Engineer: The target is a transferase family hexapeptide repeat protein from Promicromonosporaceae.

Target sequence: MTRRNTSRVEFEEYGRTVVYRRHRNGGGLVSPNASVDATAFVASDAWIEDGARVGARTTVGAGSWVDVDADVGDGVVIGPNVHVGQRAEVGDEVHLGKGVRLGADVRVAARTRLPEDFVVAPGEVVHRTRWGVAA

Starting minibinder: SEKLLKEIMEEFEKELRAEFEKLKKKNGGKGLTRIELMAIFRRLMKQYPGEFTEELFKVFDEVKEDFLQ

Predicted structure:
């Protein structure tokens, strides 16, 4: 079904118009070239870039940014003010605390929980252990 | 090097503040929404080497508090 395009949001960048559409569940900005599951929640001030994927039942918190080509799995909880770097891979059921920064090409193993303000350097692979998070 | 990083962060802050002030003026002197702040930040970051992303985020986090609605 086609509706009037009232969900369209535009920005001017270096002489080009860049277009986003608001996601129905939460109102967040989604690039037309992103893949966001309908059941995912994307907060109204969150941002999903070109080529990114956001899986089913995932929550993207306020002010968070899922960058170009990032792959966020199913059942992920992304807290507020998180940056998921370009091409980062976030496994299913991961929890990213408020303010977490994932560098480019990071991989976060499924079911990992990263605490508030945790920073993962570009290219790192992160997984949980019984003593905490290890890279 | 440290000198290059310092120069990049200083230039980024200068450009970021200039763009925030420009939009604030266009908005009639009111602050900026989080979407407006992020739109400017992500646009400007395209002009900077990607290896400095974390440092540029630190600049953004500090500066945005002066402009947030």
């Amino acid at each position: 079904m086609t509706r009037r395009n009232t969900s369209r949001v535009e920005f001017e960048e270096y002489g080009r118009t860049v277009v986003y559409r608001r996601h129905r569940n939460g109102g967040g900005l989604v690039s037309p070239n992103a893949s966001v599951d309908a059941t995912a929640f994307v907060a109204s001030d969150a941002w999903i870039e070109d080529g990114a994927r956001v899986g089913a039942r995932t929550t993207v918190g306020a002010g968070s940014w899922v960058d170009v080509d990032a792959d966020v799995g199913d059942g992920v909880v992304i807290g507020p003010n998180v940056h998921v770097g370009q091409r980062a891979e976030v496994g299913d059921e991961v929890h990213l605390g408020k303010g977490v920064r994932l560098g480019a090409d990071v991989r976060v193993a499924a079911r990992t929980r990263l605490p508030e303000d945790f920073v993962v350097a570009p290219g790192e692979v992160v997984h949980r252990t019984r003593w905490g998070v290890a890279a | 090097s440290e000198k290059l990083l310092k120069e990049i962060m200083e230039e980024f802050e200068k450009e970021l503040r200039a763009e925030f002030e420009k939009l604030k003026k266009k908005n009639g002197g009111k602050g900026l929404t989080r979407i407006e702040l992020m739109a400017i930040f992500r646009r400007l970051m395209k002009q900077y080497p990607g290896e400095f992303t974390e440092e540029l985020f630190k600049v953004f986090d500090e500066v945005k508090e002066d402009f947030l609605q």

Analyst: The structures and changes in binding discussed here are all predictions, not measurements.

Engineer: What does R42L do? In the binder's second helix, R42 forms salt bridges with the target's E13 and E49, hydrogen bonds to Y20 and lies against W47 and W65.

Analyst: The mutant is predicted to bind more weakly, so the starting design stays as the baseline. Leucine still touches both tryptophans, but it cannot pair with the glutamates or bond to Y20, which probably explains the loss.

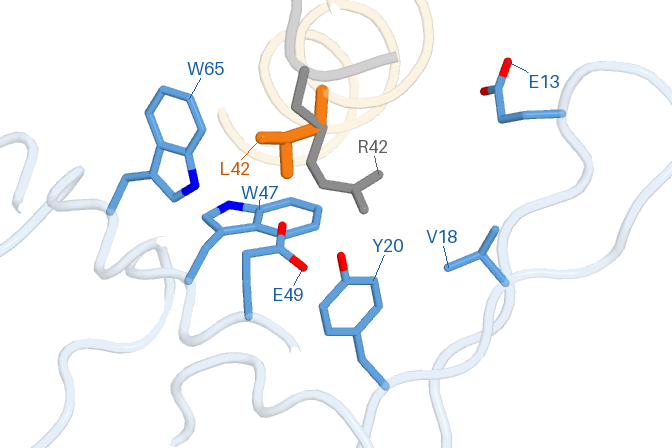
R42L is shown with the old side chain in gray, the new one in orange, and target residues including E13, Y20, W47, E49 and W65 in blue. Only one of the repeated predictions is pictured each time, with dashes for its possible hydrogen bonds; some don't hold up in repeat predictions, and the text doesn't count them.

Engineer: And R43P, next door? That arginine touches the target's E13 and Y14, with a backbone hydrogen bond to Y14.

Analyst: Predicted binding is much stronger, and this becomes the baseline. Proline keeps both neighbors without the hydrogen bond, while binder K46 gains contact with target W65 and a salt bridge to D67. Proline usually strains a helix, but here it may favor a shape that seats K46 better.

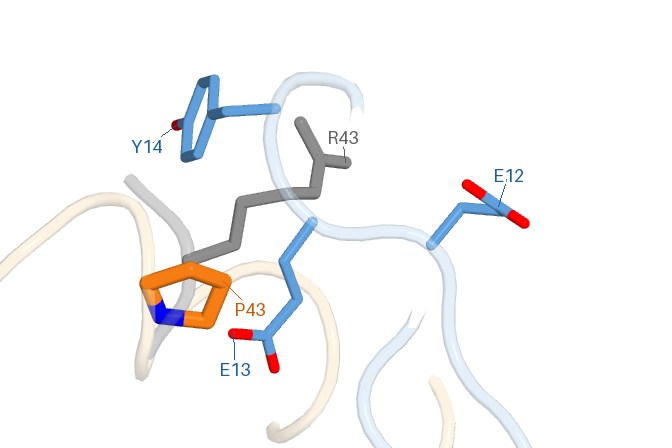
R43P is shown beside target E12, E13 and Y14.

Engineer: What about A39N, K46R and E54A together? A39 sits against target F11 and W47, K46 meets W65 and D67, and E54, in the binder's third helix, touches target V119.

Analyst: The combination is predicted to be strongly deleterious and is dropped. N39 loses W47, A54 only grazes V119, and R46 keeps lysine's partners. A polar amide may suit the aromatic patch poorly, though no single mutation can be blamed.

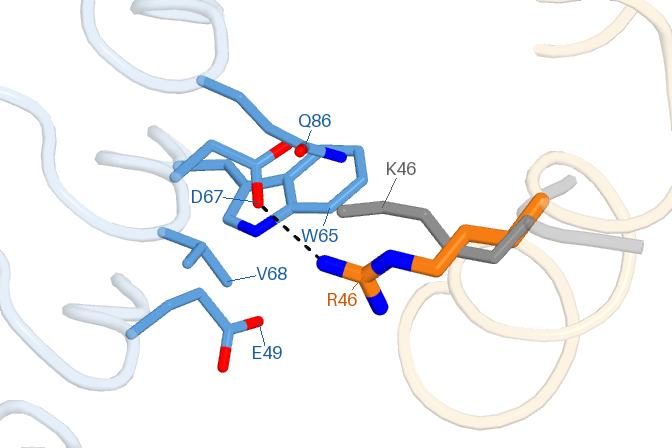
K46R is shown with target E49, W65, D67 and Q86.

Engineer: How does G50D fare? This glycine in the binder's third helix has no consistent target contact.

Analyst: It is predicted to bind far more weakly, so glycine stays. The mutant has no reliable modelled placement on the target, leaving no contacts to explain why.

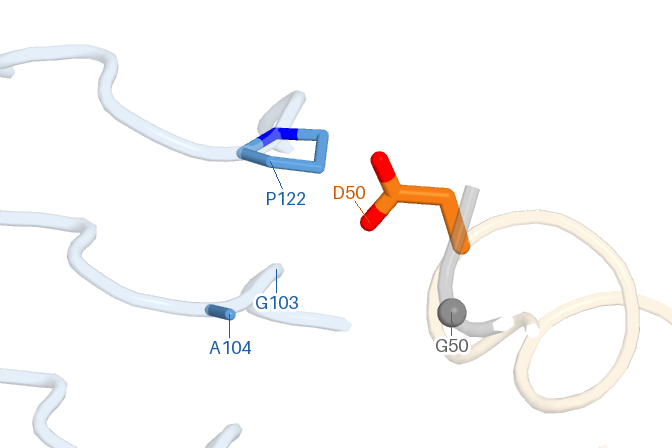
G50D is overlaid on the baseline's pose, near target G103, A104 and P122.

Engineer: What happens with R42Y, replacing the arginine that bridges target E13 and E49?

Analyst: Predicted binding is far weaker, and the baseline holds. The bound arrangement is uncertain, but a rigid, uncharged ring presumably cannot replace a flexible, positive side chain between two acids.

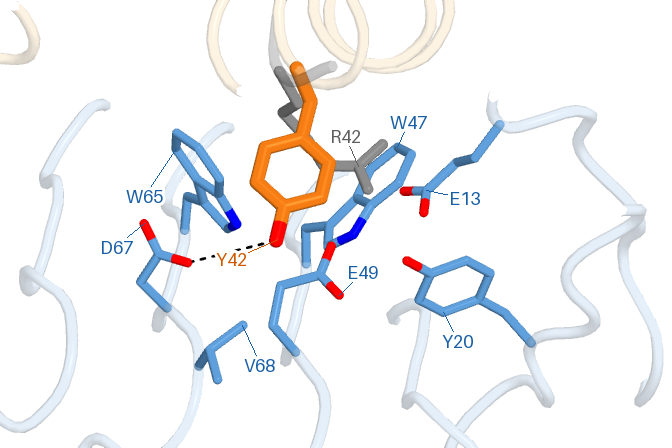
R42Y is shown among target E13, Y20, W47, E49 and W65.

Engineer: And I35F? In the baseline, this second-helix isoleucine rests against target F11 and D45.

Analyst: That mutation is predicted to be highly deleterious. Phenylalanine additionally reaches target L29 and W47, but binder A39 loses contact with F11. The larger ring may prop the neighboring helical turn away from the target.

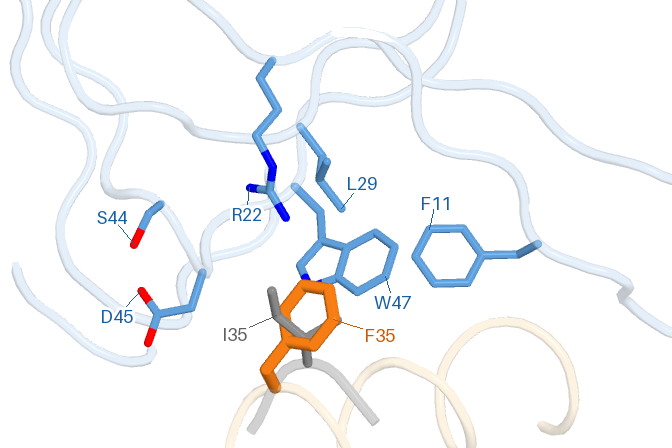
I35F is shown with target F11, L29, D45 and W47.

Engineer: What does I35Y do in that same spot by target F11 and D45?

Analyst: This mutant is also predicted to bind much more weakly, so I35 stays. Tyrosine makes the same contacts as phenylalanine, and binder A39 again loses F11. Binder K46 gains a salt bridge to target E49, which apparently cannot offset the extra bulk.

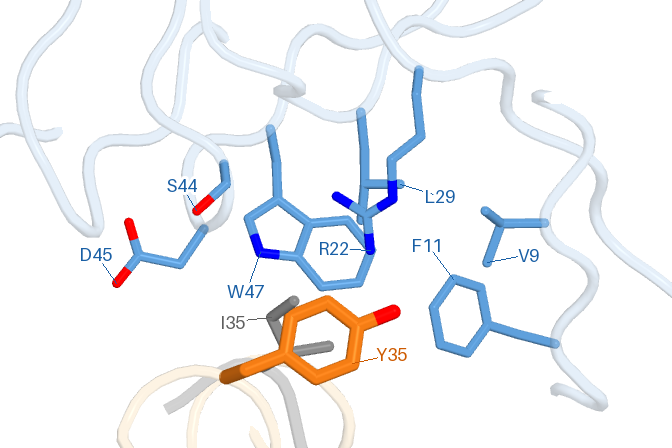
I35Y is shown with target F11, R22, L29, D45 and W47.

Engineer: Take I35V, Q47W and F57Q together. I35 touches target F11 and D45, Q47 brushes Y14, and F57 lies against W65, H83 and R101.

Analyst: Predicted binding is much weaker, and none is kept. Valine retains both contacts, the new tryptophan leans on Y14, and Q57 keeps its neighbors while adding hydrogen bonds to H83 and R101. Binder K46 loses target W65. Losing the aromatic face at 57 may cost more than hydrogen bonds repay, but the effects cannot be separated.

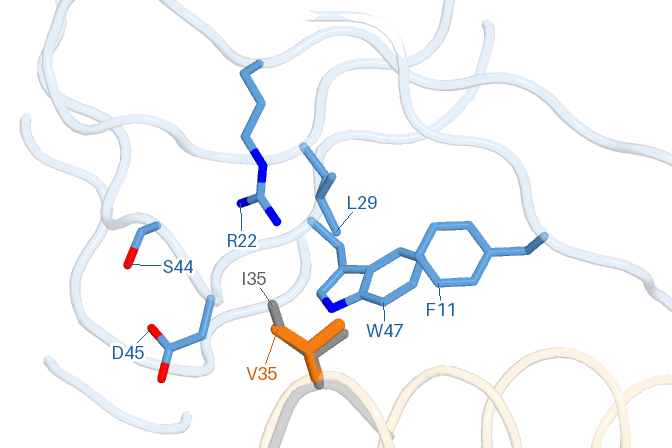
I35V is shown near target F11, L29, D45 and W47.

Engineer: How about A39P, K46R and T53S? A39 meets target F11 and W47, K46 meets W65 and D67, and T53 just reaches H83.

Analyst: Together they are predicted to be strongly deleterious, so the baseline stands. No dependable complex emerges. Another proline could distort the second helix, although this mutant does not isolate that effect.

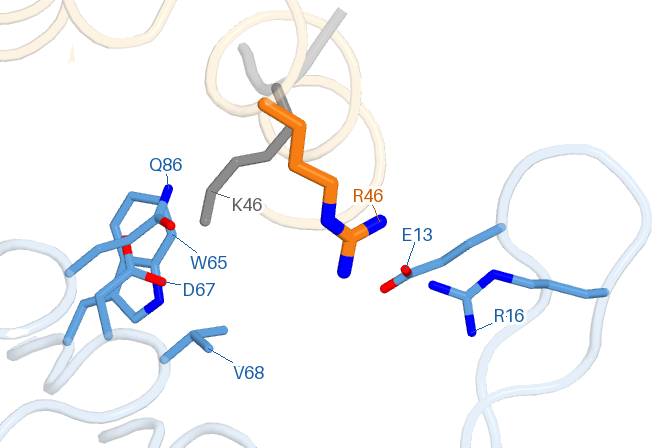
K46R is overlaid on the baseline's pose, near target E13, W65 and D67.

Engineer: What of R42P, F57M and D61E? R42 pairs with target E13 and E49, F57 covers W65, H83 and R101, and D61 forms a salt bridge with R101.

Analyst: The mutant is predicted to bind far more weakly and is set aside. Its position on the target is unresolved. Removing arginine's charge and disturbing the helix are plausible causes, but the other mutations may contribute.

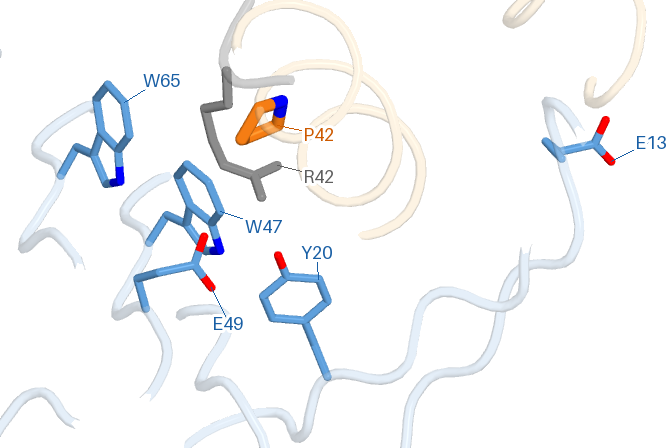
R42P is shown with target E13, Y20, W47, E49 and W65.

Engineer: What does P43I do, where proline sits against target E13 and Y14?

Analyst: It makes predicted binding much weaker. Isoleucine keeps those contacts and restores the backbone hydrogen bond to Y14, but binder K46 leaves target W65 and D67 for E13. That fits the idea that proline helps position K46.

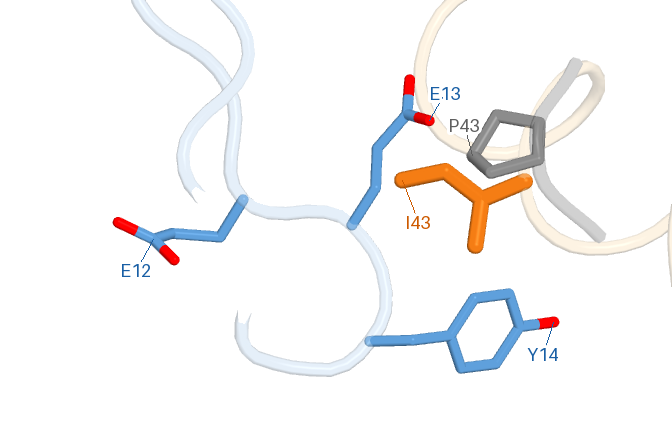
P43I is shown beside target E12, E13 and Y14.

Engineer: And P43N, at the same contact with target E13 and Y14?

Analyst: Asparagine is likewise predicted to be very deleterious, so P43 stays. It touches both residues, yet binder K46 again loses target W65 and D67. Among arginine, isoleucine, asparagine and proline, only proline supports those K46 contacts, suggesting that backbone shape matters here.

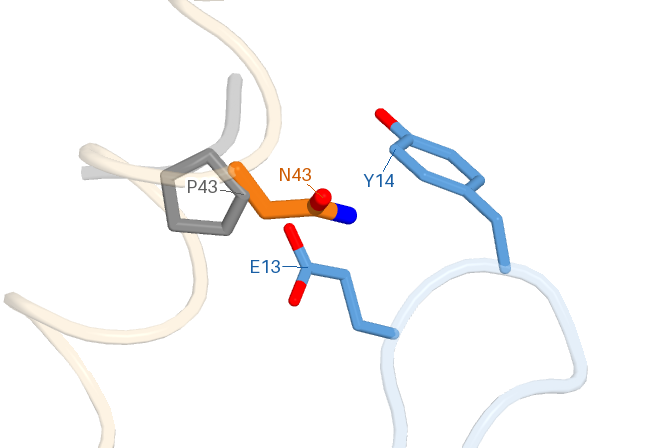
P43N is shown beside target E13 and Y14.

Engineer: How does R34N do? In the baseline, this second-helix arginine only skims target D45 and N81.

Analyst: It is predicted to bind more tightly and becomes the baseline. N34 hydrogen bonds to D45. The short amide probably fits this distance better than a long, mobile arginine.

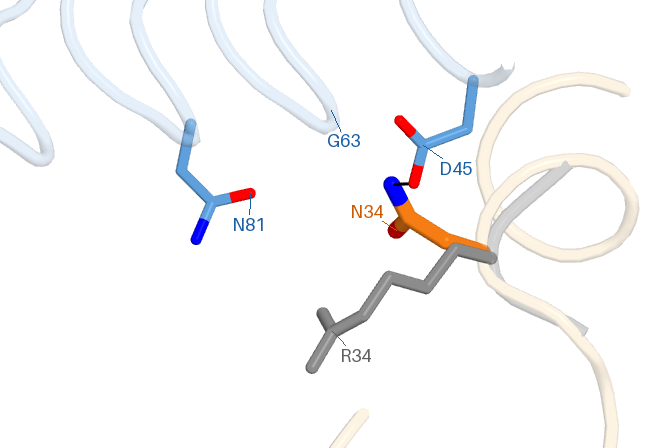
R34N is shown with target D45, G63 and N81.

Engineer: What about M45V, G50D and E54A together? M45 touches target W65, G50 has no regular partner, and E54 touches target V119.

Analyst: The set is predicted to be beneficial, and all three join the baseline. V45 keeps W65, while A54 hardly reaches V119. D50 hydrogen bonds to target Q86 and touches A104, despite the like charge of D105 nearby. Binder I35 also gains target W47, and binder Q47 hydrogen bonds to Y14. Since G50D alone is predicted to be strongly deleterious, its effect seems to depend on the accompanying mutations or on N34.

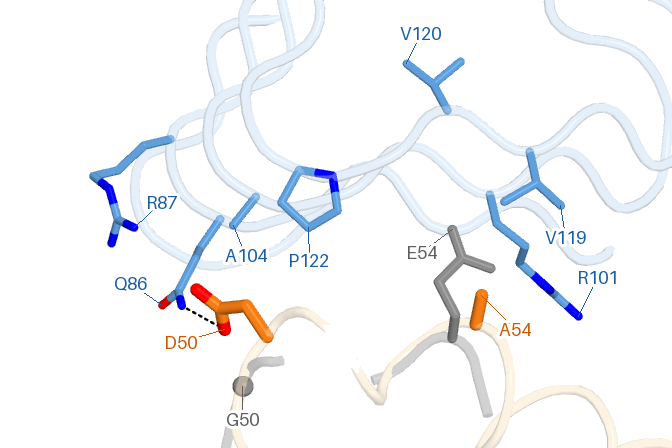
G50D and E54A are shown with target Q86, R87, A104 and V119.

Engineer: And K46R by itself? The lysine lies against target W65 and pairs with D67.

Analyst: It is predicted to be neutral, so lysine stays. Arginine forms salt bridges with target E13, E49 and D67 but gives up W65, perhaps an even trade. This hints that the other mutations drive the losses in the earlier mutants containing K46R, though the baseline differs.

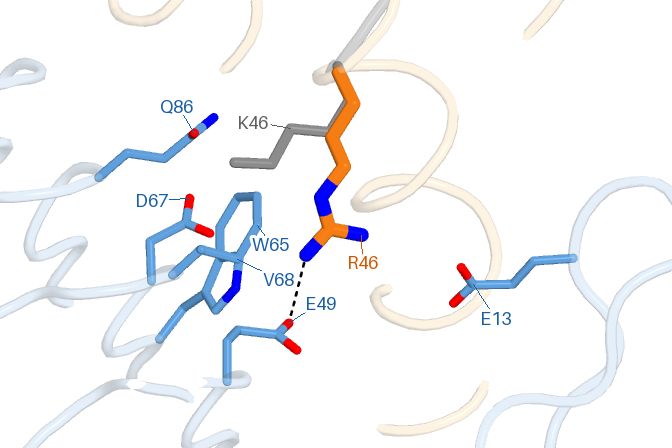
K46R is shown among target E13, E49, W65 and D67.

Engineer: What do M38Y, R42F and D50Y do together? M38 lies on target W47 and W65, R42 bridges E13 and E49, and D50 meets Q86 and A104.

Analyst: Predicted binding is far weaker, and the baseline is unchanged. There is no trustworthy bound structure to interpret. Three aromatic rings may crowd the interface, and the charge at 42 is gone.

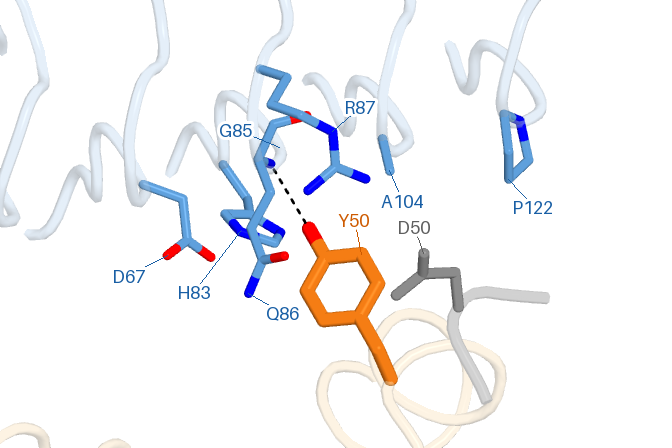
D50Y is shown near target Q86, R87, A104 and P122.

Engineer: And F41Y, R42I and F57H? F41 grazes target W65, R42 holds E13, E49 and Y20, and F57 contacts W65, H83 and R101.

Analyst: This mutant is predicted to bind much more weakly and is not kept. It cannot be placed with confidence, so the cause is uncertain, but every mutant lacking R42 ranks below its baseline.

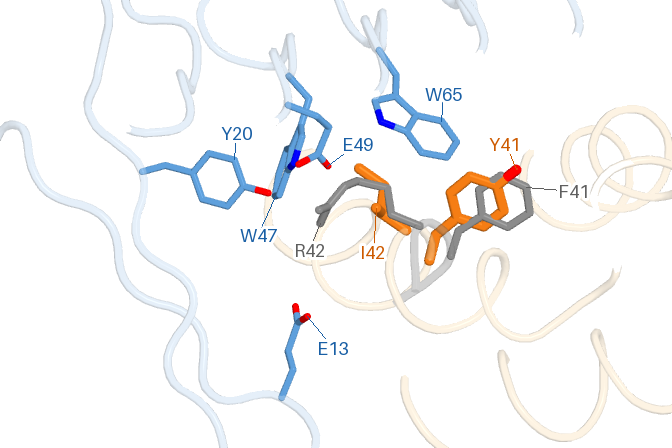
R42I and F41Y are shown with target E13, Y20, W47, E49 and W65.

Engineer: Which design ranks best overall?

Analyst: The one carrying R34N, R43P, M45V, G50D and E54A, which is predicted to bind much more tightly than the start and has a confidently modelled interface.

Its sequence is: SEKLLKEIMEEFEKELRAEFEKLKKKNGGKGLTNIELMAIFRPLVKQYPDEFTAELFKVFDEVKEDFLQ

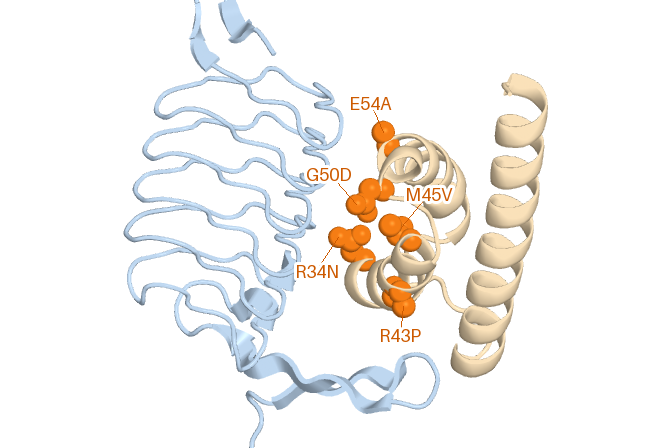
The final complex is shown with the target in pale blue, the binder in pale orange, and side chains that differ from the start as orange spheres.

Engineer: So what does this target want from a binder?

Analyst: The predictions favor a second helix that lays nonpolar side chains across the target's aromatic F11, W47 and W65, using I35, M38, A39 and V45. They favor arginine at 42, which can lie against both tryptophans while reaching target E13, E49 and Y20. Proline at 43 gives the largest predicted gain, possibly by directing binder K46 toward target D67, and either lysine or arginine serves at 46. A short hydrogen bond donor at 34 suits target D45.

On the binder's third helix, F57 covers target W65, H83 and R101, and D61 pairs with R101, although neither is mutated alone. D50 is favored only in the company of N34, V45 and A54. The predictions argue against replacing R42 or P43, putting aromatic rings at 35, or assuming that extra contacts make a better fit.